Client: The surface my antibody Fv covers is a mostly helical patch, with an adjoining loop, on a bacterial NAD-dependent DNA ligase adenylation domain-containing protein.

The target sequence is: MTLDSFFVETVDQDLKERIKRLRSIMLINSCIYYEMNENVITDHAWQAFADELADIQNKHPDHVKINWFDQYFEGWDGTSGYNLPLRDPWVYGKAEQILRYHKKEMQNAV

The starting Fv is: VH: EVQLVQSGAEVKKPGASVKVSCKASGYTSTHRRAYWVRQAPGQGLEWIGEIAPGSGETNFNEKFKSRATLTVDTSTSTAYLELSSLRSEDTAVYYCARGIAFAYWGQGTLVTVSS VL: DIQMTQSPSSLSASVGDRVTITCKASQNIYFLVAWFQQKPGKAPKGLIYSASTLESGVPSRFSGSGSGTDFTLTISSLQPEDFATYYCQQNYDVPFTFGQGTKVEIK

Predicted complex (target, then binder):
């Protein structure tokens, strides 16, 4: 394996991993907002993550088949989370865990 | 392709107001916030505020909130910053910006406040 | 307000050098940092957003990294046209604050 071939493979994996992370951020924080009536991140941060995800998916259509909620992000423009599967067991469970941790951190920061 | 063209330089006396315009062209301008940033001579960049063109919702840096007004004329794709009660320390280049993470910037408008 | 602290304030380097500029946020901003280049008399130009995503048309010698509070802009091989002041900016919450700037001068 040459250094150049490793570098190219790393870039492709980094981009798919970034898409997976952004989709997860959108799913979890939309669930916290819509299903739990709470906020962990600011509205501006939510929109910034959404804008990046929509932008990189549009620019890199060959990197969007990652077997991670693919159908729900097909053609997604980053304007809202209402069509996302917020009741998916993984999404809801992770949202509860993150919200619980966030509230504990707020107590410790006082 | 997004282009932002701002109004020309202004010279004002202390206590006056100034209104800077920023005309956008391109497909992305209709749903993206317009941002305003200024830069005093030899200084860094300072965010003034933003306006959402559809709803008219604004957010301001508290430093400017009492003196700044942001508006958008959607029929001309033009955003406006009005700054009142000008002081000499308001002398700066005023920029509009739009797009993801401030991707597009106007050319800047120099506002000089002097007696 | 979220404070963004850049270092160094200025640096001198030769064409071909690797240049590293750092930016520290006063709180967790995840990876919501943008980097801008500004040449004298010109508007700022976006280079990178969300810590590592290059803007269109930006040469690949520019790269960004970091998350949480610590972020880095790297120019892998400095070119004569890279004379400029560089700014970081957080996009996490209003007011969207900028670092103080780093002036890059070529020896």

Consultant: The structures here are models, so every effect on binding is a prediction rather than a measurement. H: and L: mark the binder's heavy and light chains, numbered sequentially, and unprefixed residues are the target's. The patch has a basic side at R18 and R21, an acidic stretch at D51, E52 and D55, and nonpolar surface at I41, A45, A48 and F49. Each step starts from the incumbent, the best design so far, and only swaps that beat it carry forward.

Client: Step 1 is L:T53W in CDR-L2, where the threonine hydrogen-bonds to E52. What happens?

Consultant: It ranks lower than the start. Tryptophan keeps that bond and lies against L15, R18 and I56, but L:F31 loses I25 and L:S50 loses its backbone bond to R18. The bulky ring may displace its neighbours.

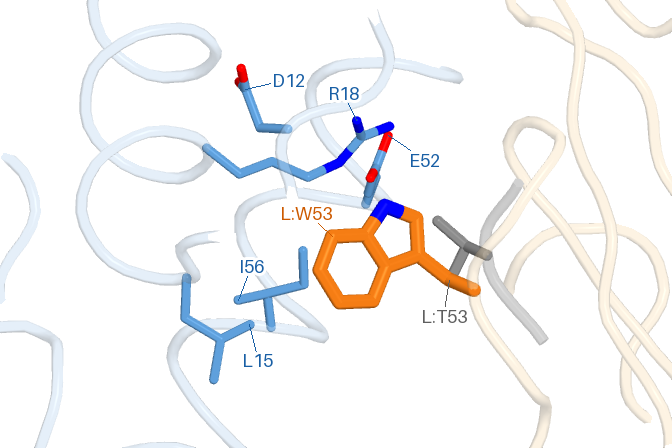
L:T53W near L15, R18, E52 and I56, with the old side chain gray, the new one orange and target residues blue. These views use one predicted model apiece and draw its polar contacts as dashes; the description keeps to bonds found in a majority of the models.

Client: Step 2 pairs L:F31S with L:S50D. The CDR-L1 phenylalanine rests on R21, I25 and F49, while the CDR-L2 serine hydrogen-bonds to E52 and has that backbone bond to R18.

Consultant: Predicted binding is stronger, making this the incumbent. L:S31 hydrogen-bonds to R21, and L:D50 forms salt bridges with R18 and R21, which plausibly outweigh its closeness to the like-charged E52. Elsewhere, L:D93 replaces H:E50 as the hydrogen-bond partner of H44, and L:Y49 loses its bond to D55. The credit belongs to the pair.

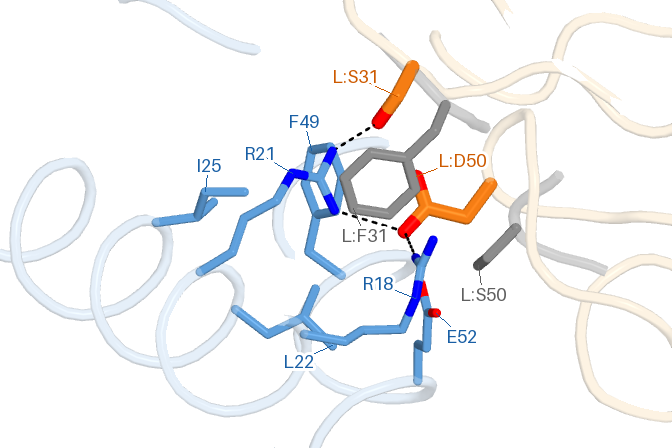
L:F31S and L:S50D among R18, R21, I25, F49 and E52.

Client: Step 3 is L:Y92S in CDR-L3. The tyrosine sits against I41, T42 and A45, with backbone hydrogen bonds to T42 and A45.

Consultant: That is far inferior by the score. The backbone bonds survive but the packing goes, and H44 switches back from L:D93 to H:E50. Serine is probably too small to cover this surface.

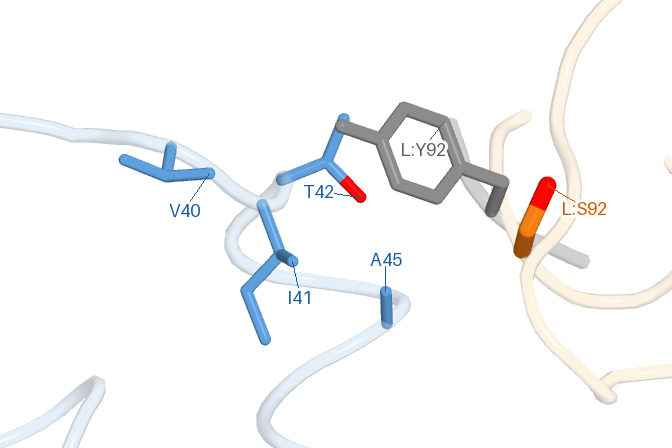
L:Y92S beside I41, T42 and A45.

Client: What about step 4, L:L32Y? This CDR-L1 leucine nestles against A45, A48 and F49.

Consultant: It ranks much lower, and the model cannot place the binder reliably. Small alanines let a helix come close, so there may be no room for a long, rigid ring.

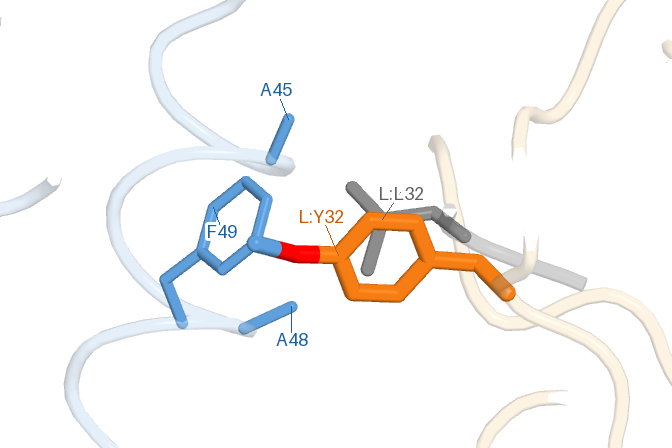
L:L32Y facing A45, A48 and F49.

Client: Step 5 combines L:Y30E in CDR-L1 with L:S52G in CDR-L2. The tyrosine now touches only I41, and the serine hydrogen-bonds to R18.

Consultant: The pair is superior by the score and becomes the incumbent. L:E30 keeps I41 and reaches T2 and L3, hydrogen-bonding to the backbone of the latter, while L:G52 has no lasting contact. Reaching the target's N-terminus may help, but the swaps' effects cannot be separated.

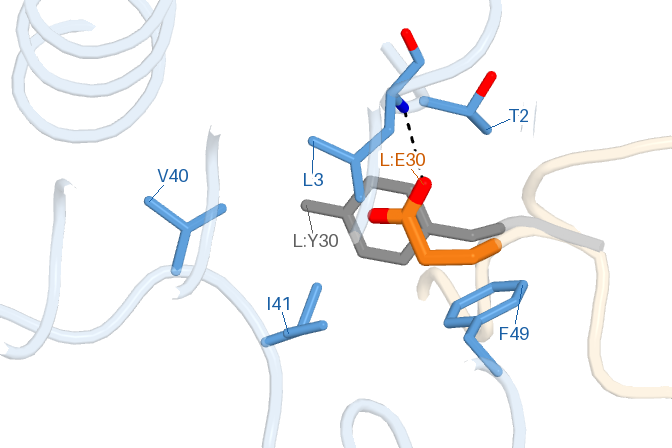
L:Y30E near T2, L3 and I41.

Client: Step 6 makes H:E50L and L:Y92Q. The CDR-H2 glutamate only grazes H44, and the tyrosine holds I41, T42 and A45.

Consultant: Predicted binding is much weaker, with no dependable binding mode. Losing the tyrosine is a likely cause given step 3, though the heavy-chain swap could contribute.

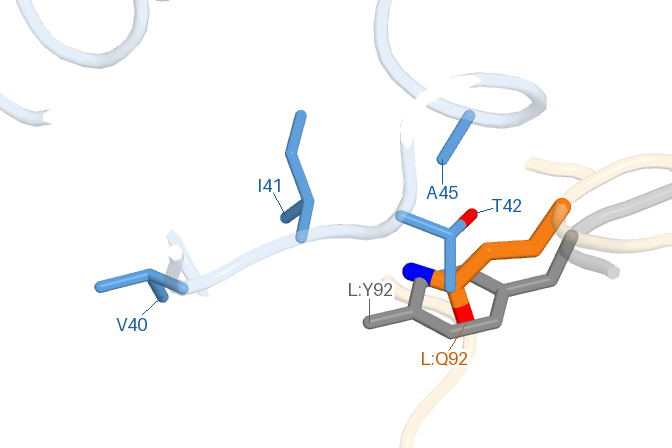
L:Y92Q overlaid on the earlier design's pose, by I41, T42 and A45.

Client: Step 7 tries L:L32Y on the current incumbent, whose leucine still meets A45, A48 and F49.

Consultant: Again it ranks far lower, and its placement is uncertain. The changes at L:30 and L:52 apparently do nothing to accommodate tyrosine here.

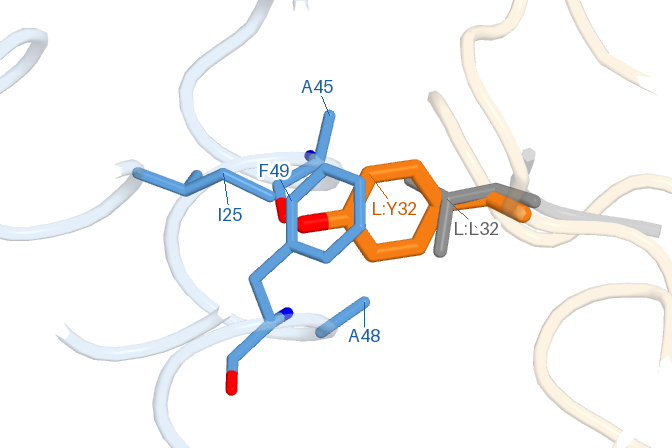
L:L32Y overlaid on the earlier design's pose, by I25, A45, A48 and F49.

Client: Step 8 is L:T53I. The threonine now leans on R18 as well as bonding to E52.

Consultant: This ranks higher and takes over as the incumbent. Isoleucine gives up the E52 bond and stays against R18. A compact hydrocarbon probably suits the nonpolar stem of arginine, without the bulk of tryptophan.

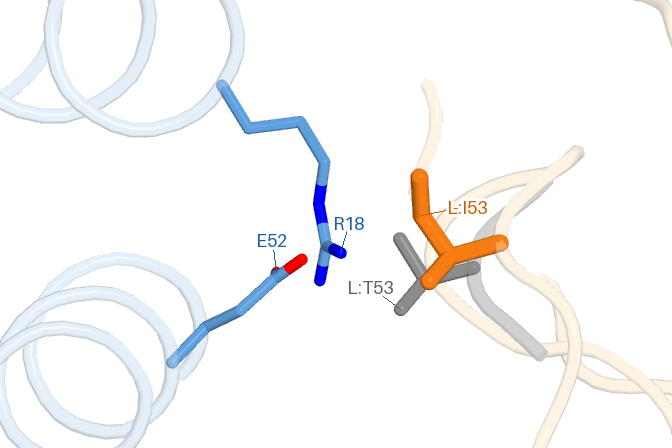
L:T53I beside R18 and E52.

Client: Step 9 is L:D50S. At this point the aspartate has a salt bridge with R21 and presses against E52.

Consultant: Predicted binding becomes far weaker. Serine hydrogen-bonds to E52 and removes the like-charge pairing, but the salt bridge is gone. This lone swap suggests that the attraction to R21 is worth more than the repulsion costs.

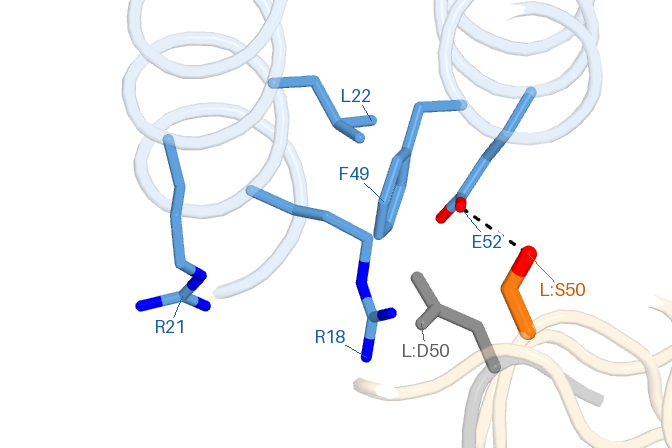
L:D50S among R18, R21 and E52.

Client: Step 10 joins L:D50N to L:I53K, changing the residues that pair with R21 and rest on R18, respectively.

Consultant: By the score, it is greatly inferior. Asparagine touches and hydrogen-bonds to E52 but forms no salt bridge, and lysine merely brushes L15. Both the lost negative charge and a new positive one near the arginines could be responsible.

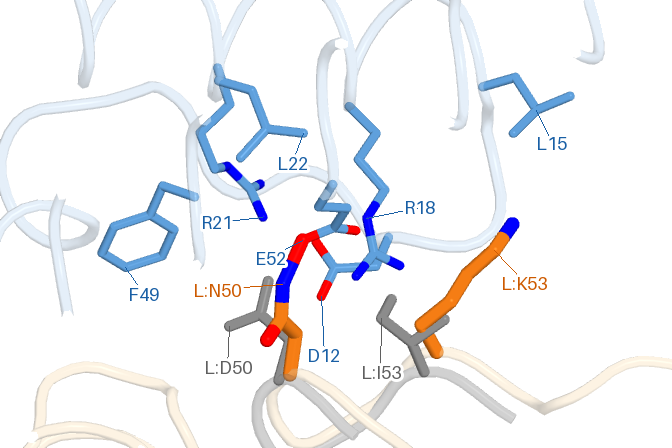
L:D50N and L:I53K near L15, R18, R21 and E52.

Client: Step 11 is L:Y92F, which removes just the hydroxyl from the residue on I41, T42 and A45.

Consultant: The design ranks much lower, and no trustworthy complex emerges. A ring alone seems insufficient. The tyrosine's contacts do not explain why, since its hydrogen bonds involve backbone.

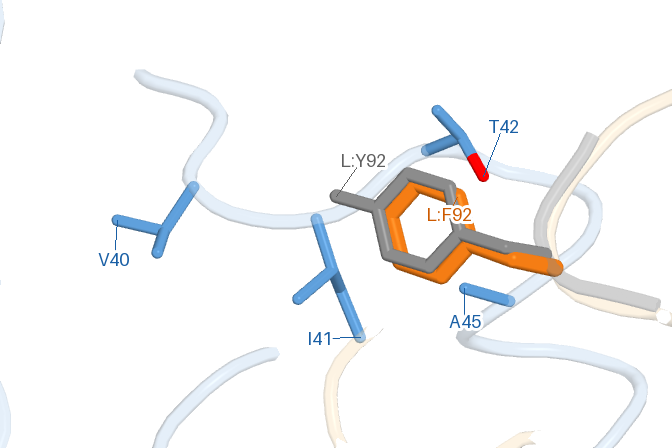
L:Y92F overlaid on the earlier design's pose, by I41, T42 and A45.

Client: Step 12 brings H:R32S and L:D50T. The CDR-H1 arginine, salt-bridged to D51 at the start, now only skims D51 and D55. The aspartate pairs with R21.

Consultant: Predicted binding is far weaker, and the binder's position is unresolved. Threonine cannot supply the charge for R21, consistent with step 9, but the arginine's share is unknown.

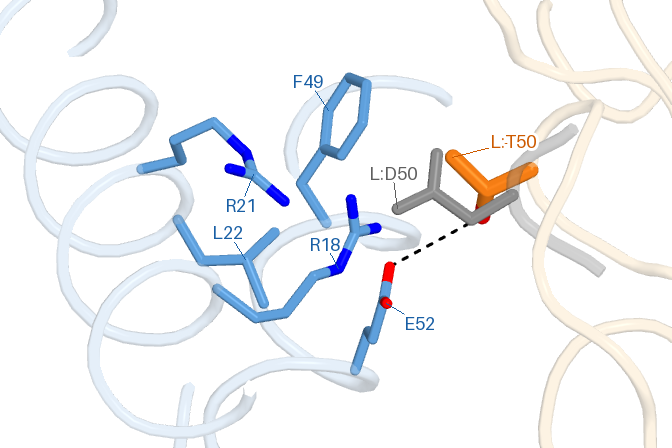
L:D50T near R18, R21 and E52.

Client: Step 13 couples H:A101S with L:I53T. The CDR-H3 alanine has no consistent target contact, and the isoleucine lies on R18.

Consultant: It is far inferior by the score and lacks a reliable pose. The step 5 design docked with threonine there and differs only at H:101, which points to the serine. It might disturb the loop carrying H:I100, though contacts cannot confirm that.

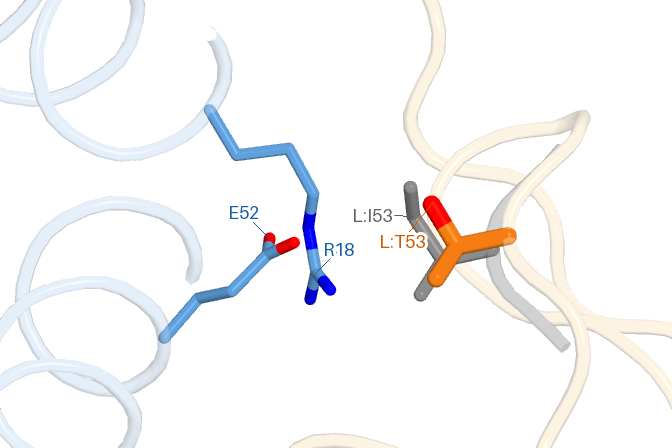
L:I53T overlaid on the earlier design's pose, by R18 and E52.

Client: Step 14 is L:I53W with L:D93Q. The isoleucine touches R18, while the CDR-L3 aspartate sits against T42 and hydrogen-bonds to H44.

Consultant: These rank far lower together, with no clear docking. Tryptophan may crowd the site, as suspected in step 1, and neutral, longer glutamine may miss H44.

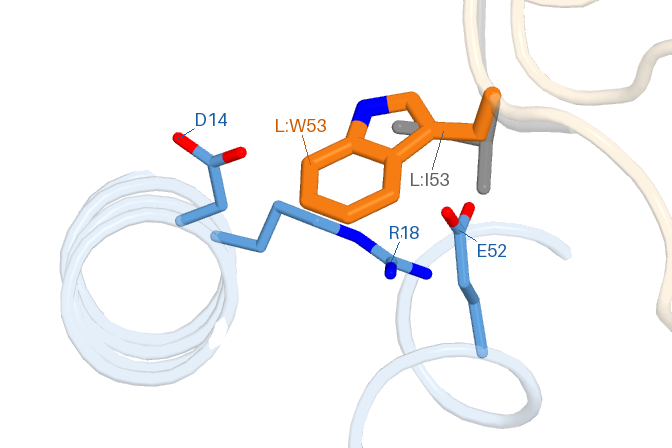
L:I53W overlaid on the earlier design's pose, by D14, R18 and E52.

Client: In step 15, L:Y92L puts an aliphatic side chain in place of the tyrosine on I41, T42 and A45.

Consultant: Much weaker binding is predicted, and the arrangement is uncertain. As with phenylalanine, hydrophobicity does not seem to be enough. The site may need tyrosine's full shape and polar tip.

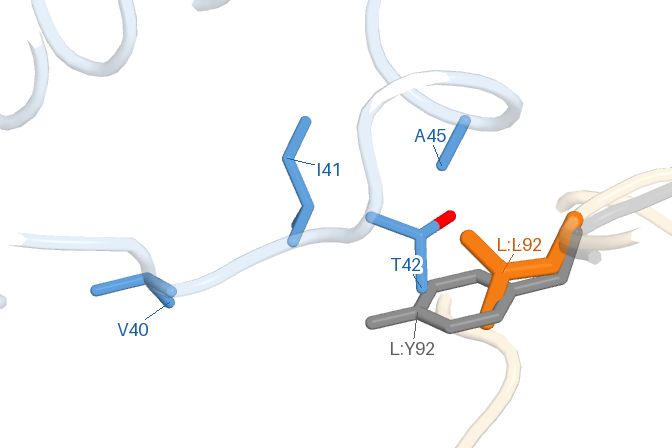
L:Y92L overlaid on the earlier design's pose, by I41, T42 and A45.

Client: Step 16 lengthens two acids with L:D50E and L:D93E. The first aspartate engages R21 and E52, the second T42 and H44.

Consultant: The result is far inferior by the score, without a credible pose. Both charges are preserved, so reach probably matters at one or both positions.

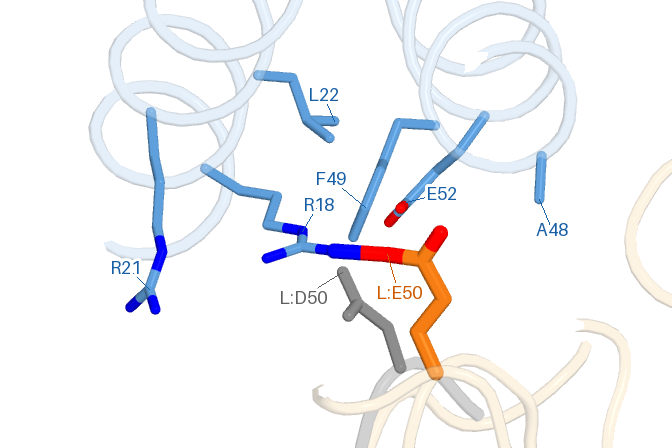
L:D50E among R18, R21, F49 and E52.

Client: Step 17 is H:R32Y alone, at the arginine that lightly touches D51 and D55.

Consultant: It ranks much lower, although tyrosine does settle against D51. A positive charge near those acids may help even without close contact, but the contacts leave the size of the drop unexplained.

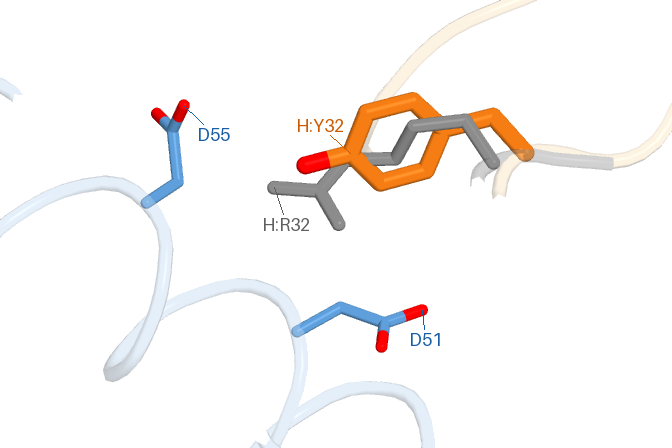
H:R32Y beside D51 and D55.

Client: Step 18 uses L:E30I and L:D93L. The glutamate now contacts only I41, and the aspartate still meets T42 and H44.

Consultant: Predicted binding is far weaker, and the model finds no convincing placement. Leucine's side chain cannot hydrogen-bond to H44, a plausible cost, but either swap could be at fault.

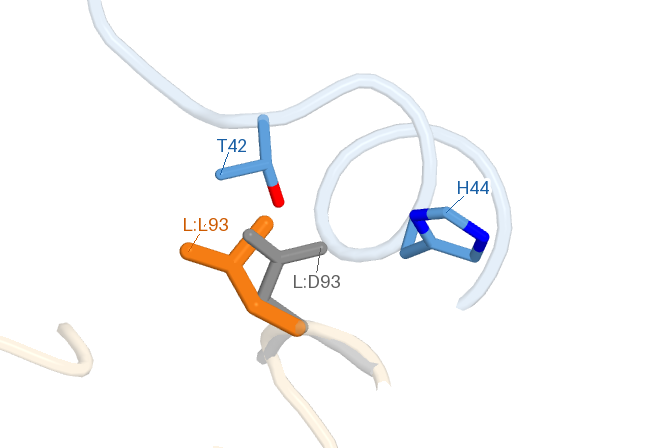
L:D93L overlaid on the earlier design's pose, by T42 and H44.

Client: Which design comes out best overall?

Consultant: The step 8 incumbent, carrying L:Y30E, L:F31S, L:S50D, L:S52G and L:T53I. It ranks far higher than the start, and its modelled interface is confident.

Its sequence is: VH: EVQLVQSGAEVKKPGASVKVSCKASGYTSTHRRAYWVRQAPGQGLEWIGEIAPGSGETNFNEKFKSRATLTVDTSTSTAYLELSSLRSEDTAVYYCARGIAFAYWGQGTLVTVSS VL: DIQMTQSPSSLSASVGDRVTITCKASQNIESLVAWFQQKPGKAPKGLIYDAGILESGVPSRFSGSGSGTDFTLTISSLQPEDFATYYCQQNYDVPFTFGQGTKVEIK

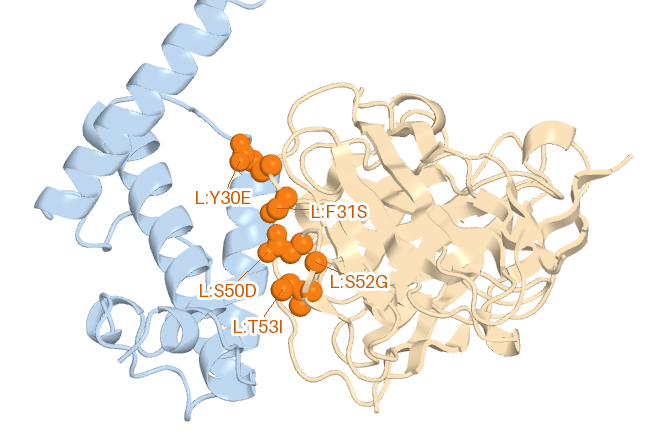
The whole final complex, with the target pale blue, the binder pale orange and side chains that differ from the start as orange spheres.

Client: So what does this target want from a binder?

Consultant: The predictions favor an interface carried mainly by the light chain. On the basic side, they favor aspartate at L:50 to pair with R21 and compact, nonpolar isoleucine at L:53 against R18. Serine at L:31 also bonds to R21, though it was never tested alone, and neither were glutamate at L:30 and glycine at L:52.

On the nonpolar surface, they favor leucine at L:32 against A45, A48 and F49, and specifically tyrosine at L:92 over I41, T42 and A45. Aspartate at L:93 bonds to H44, with L:V94 alongside, but its evidence comes from paired swaps. Along the acidic stretch, L:Y49 lies on E52 and H:I100 on D51 and D55, and arginine is preferred to tyrosine at H:32.

They argue against large rings at L:32 or L:53, neutralizing L:50, replacing L:Y92 and, less directly, serine at H:101. Even conservative swaps deserve caution, because keeping a ring or a charge does not ensure that predicted binding survives.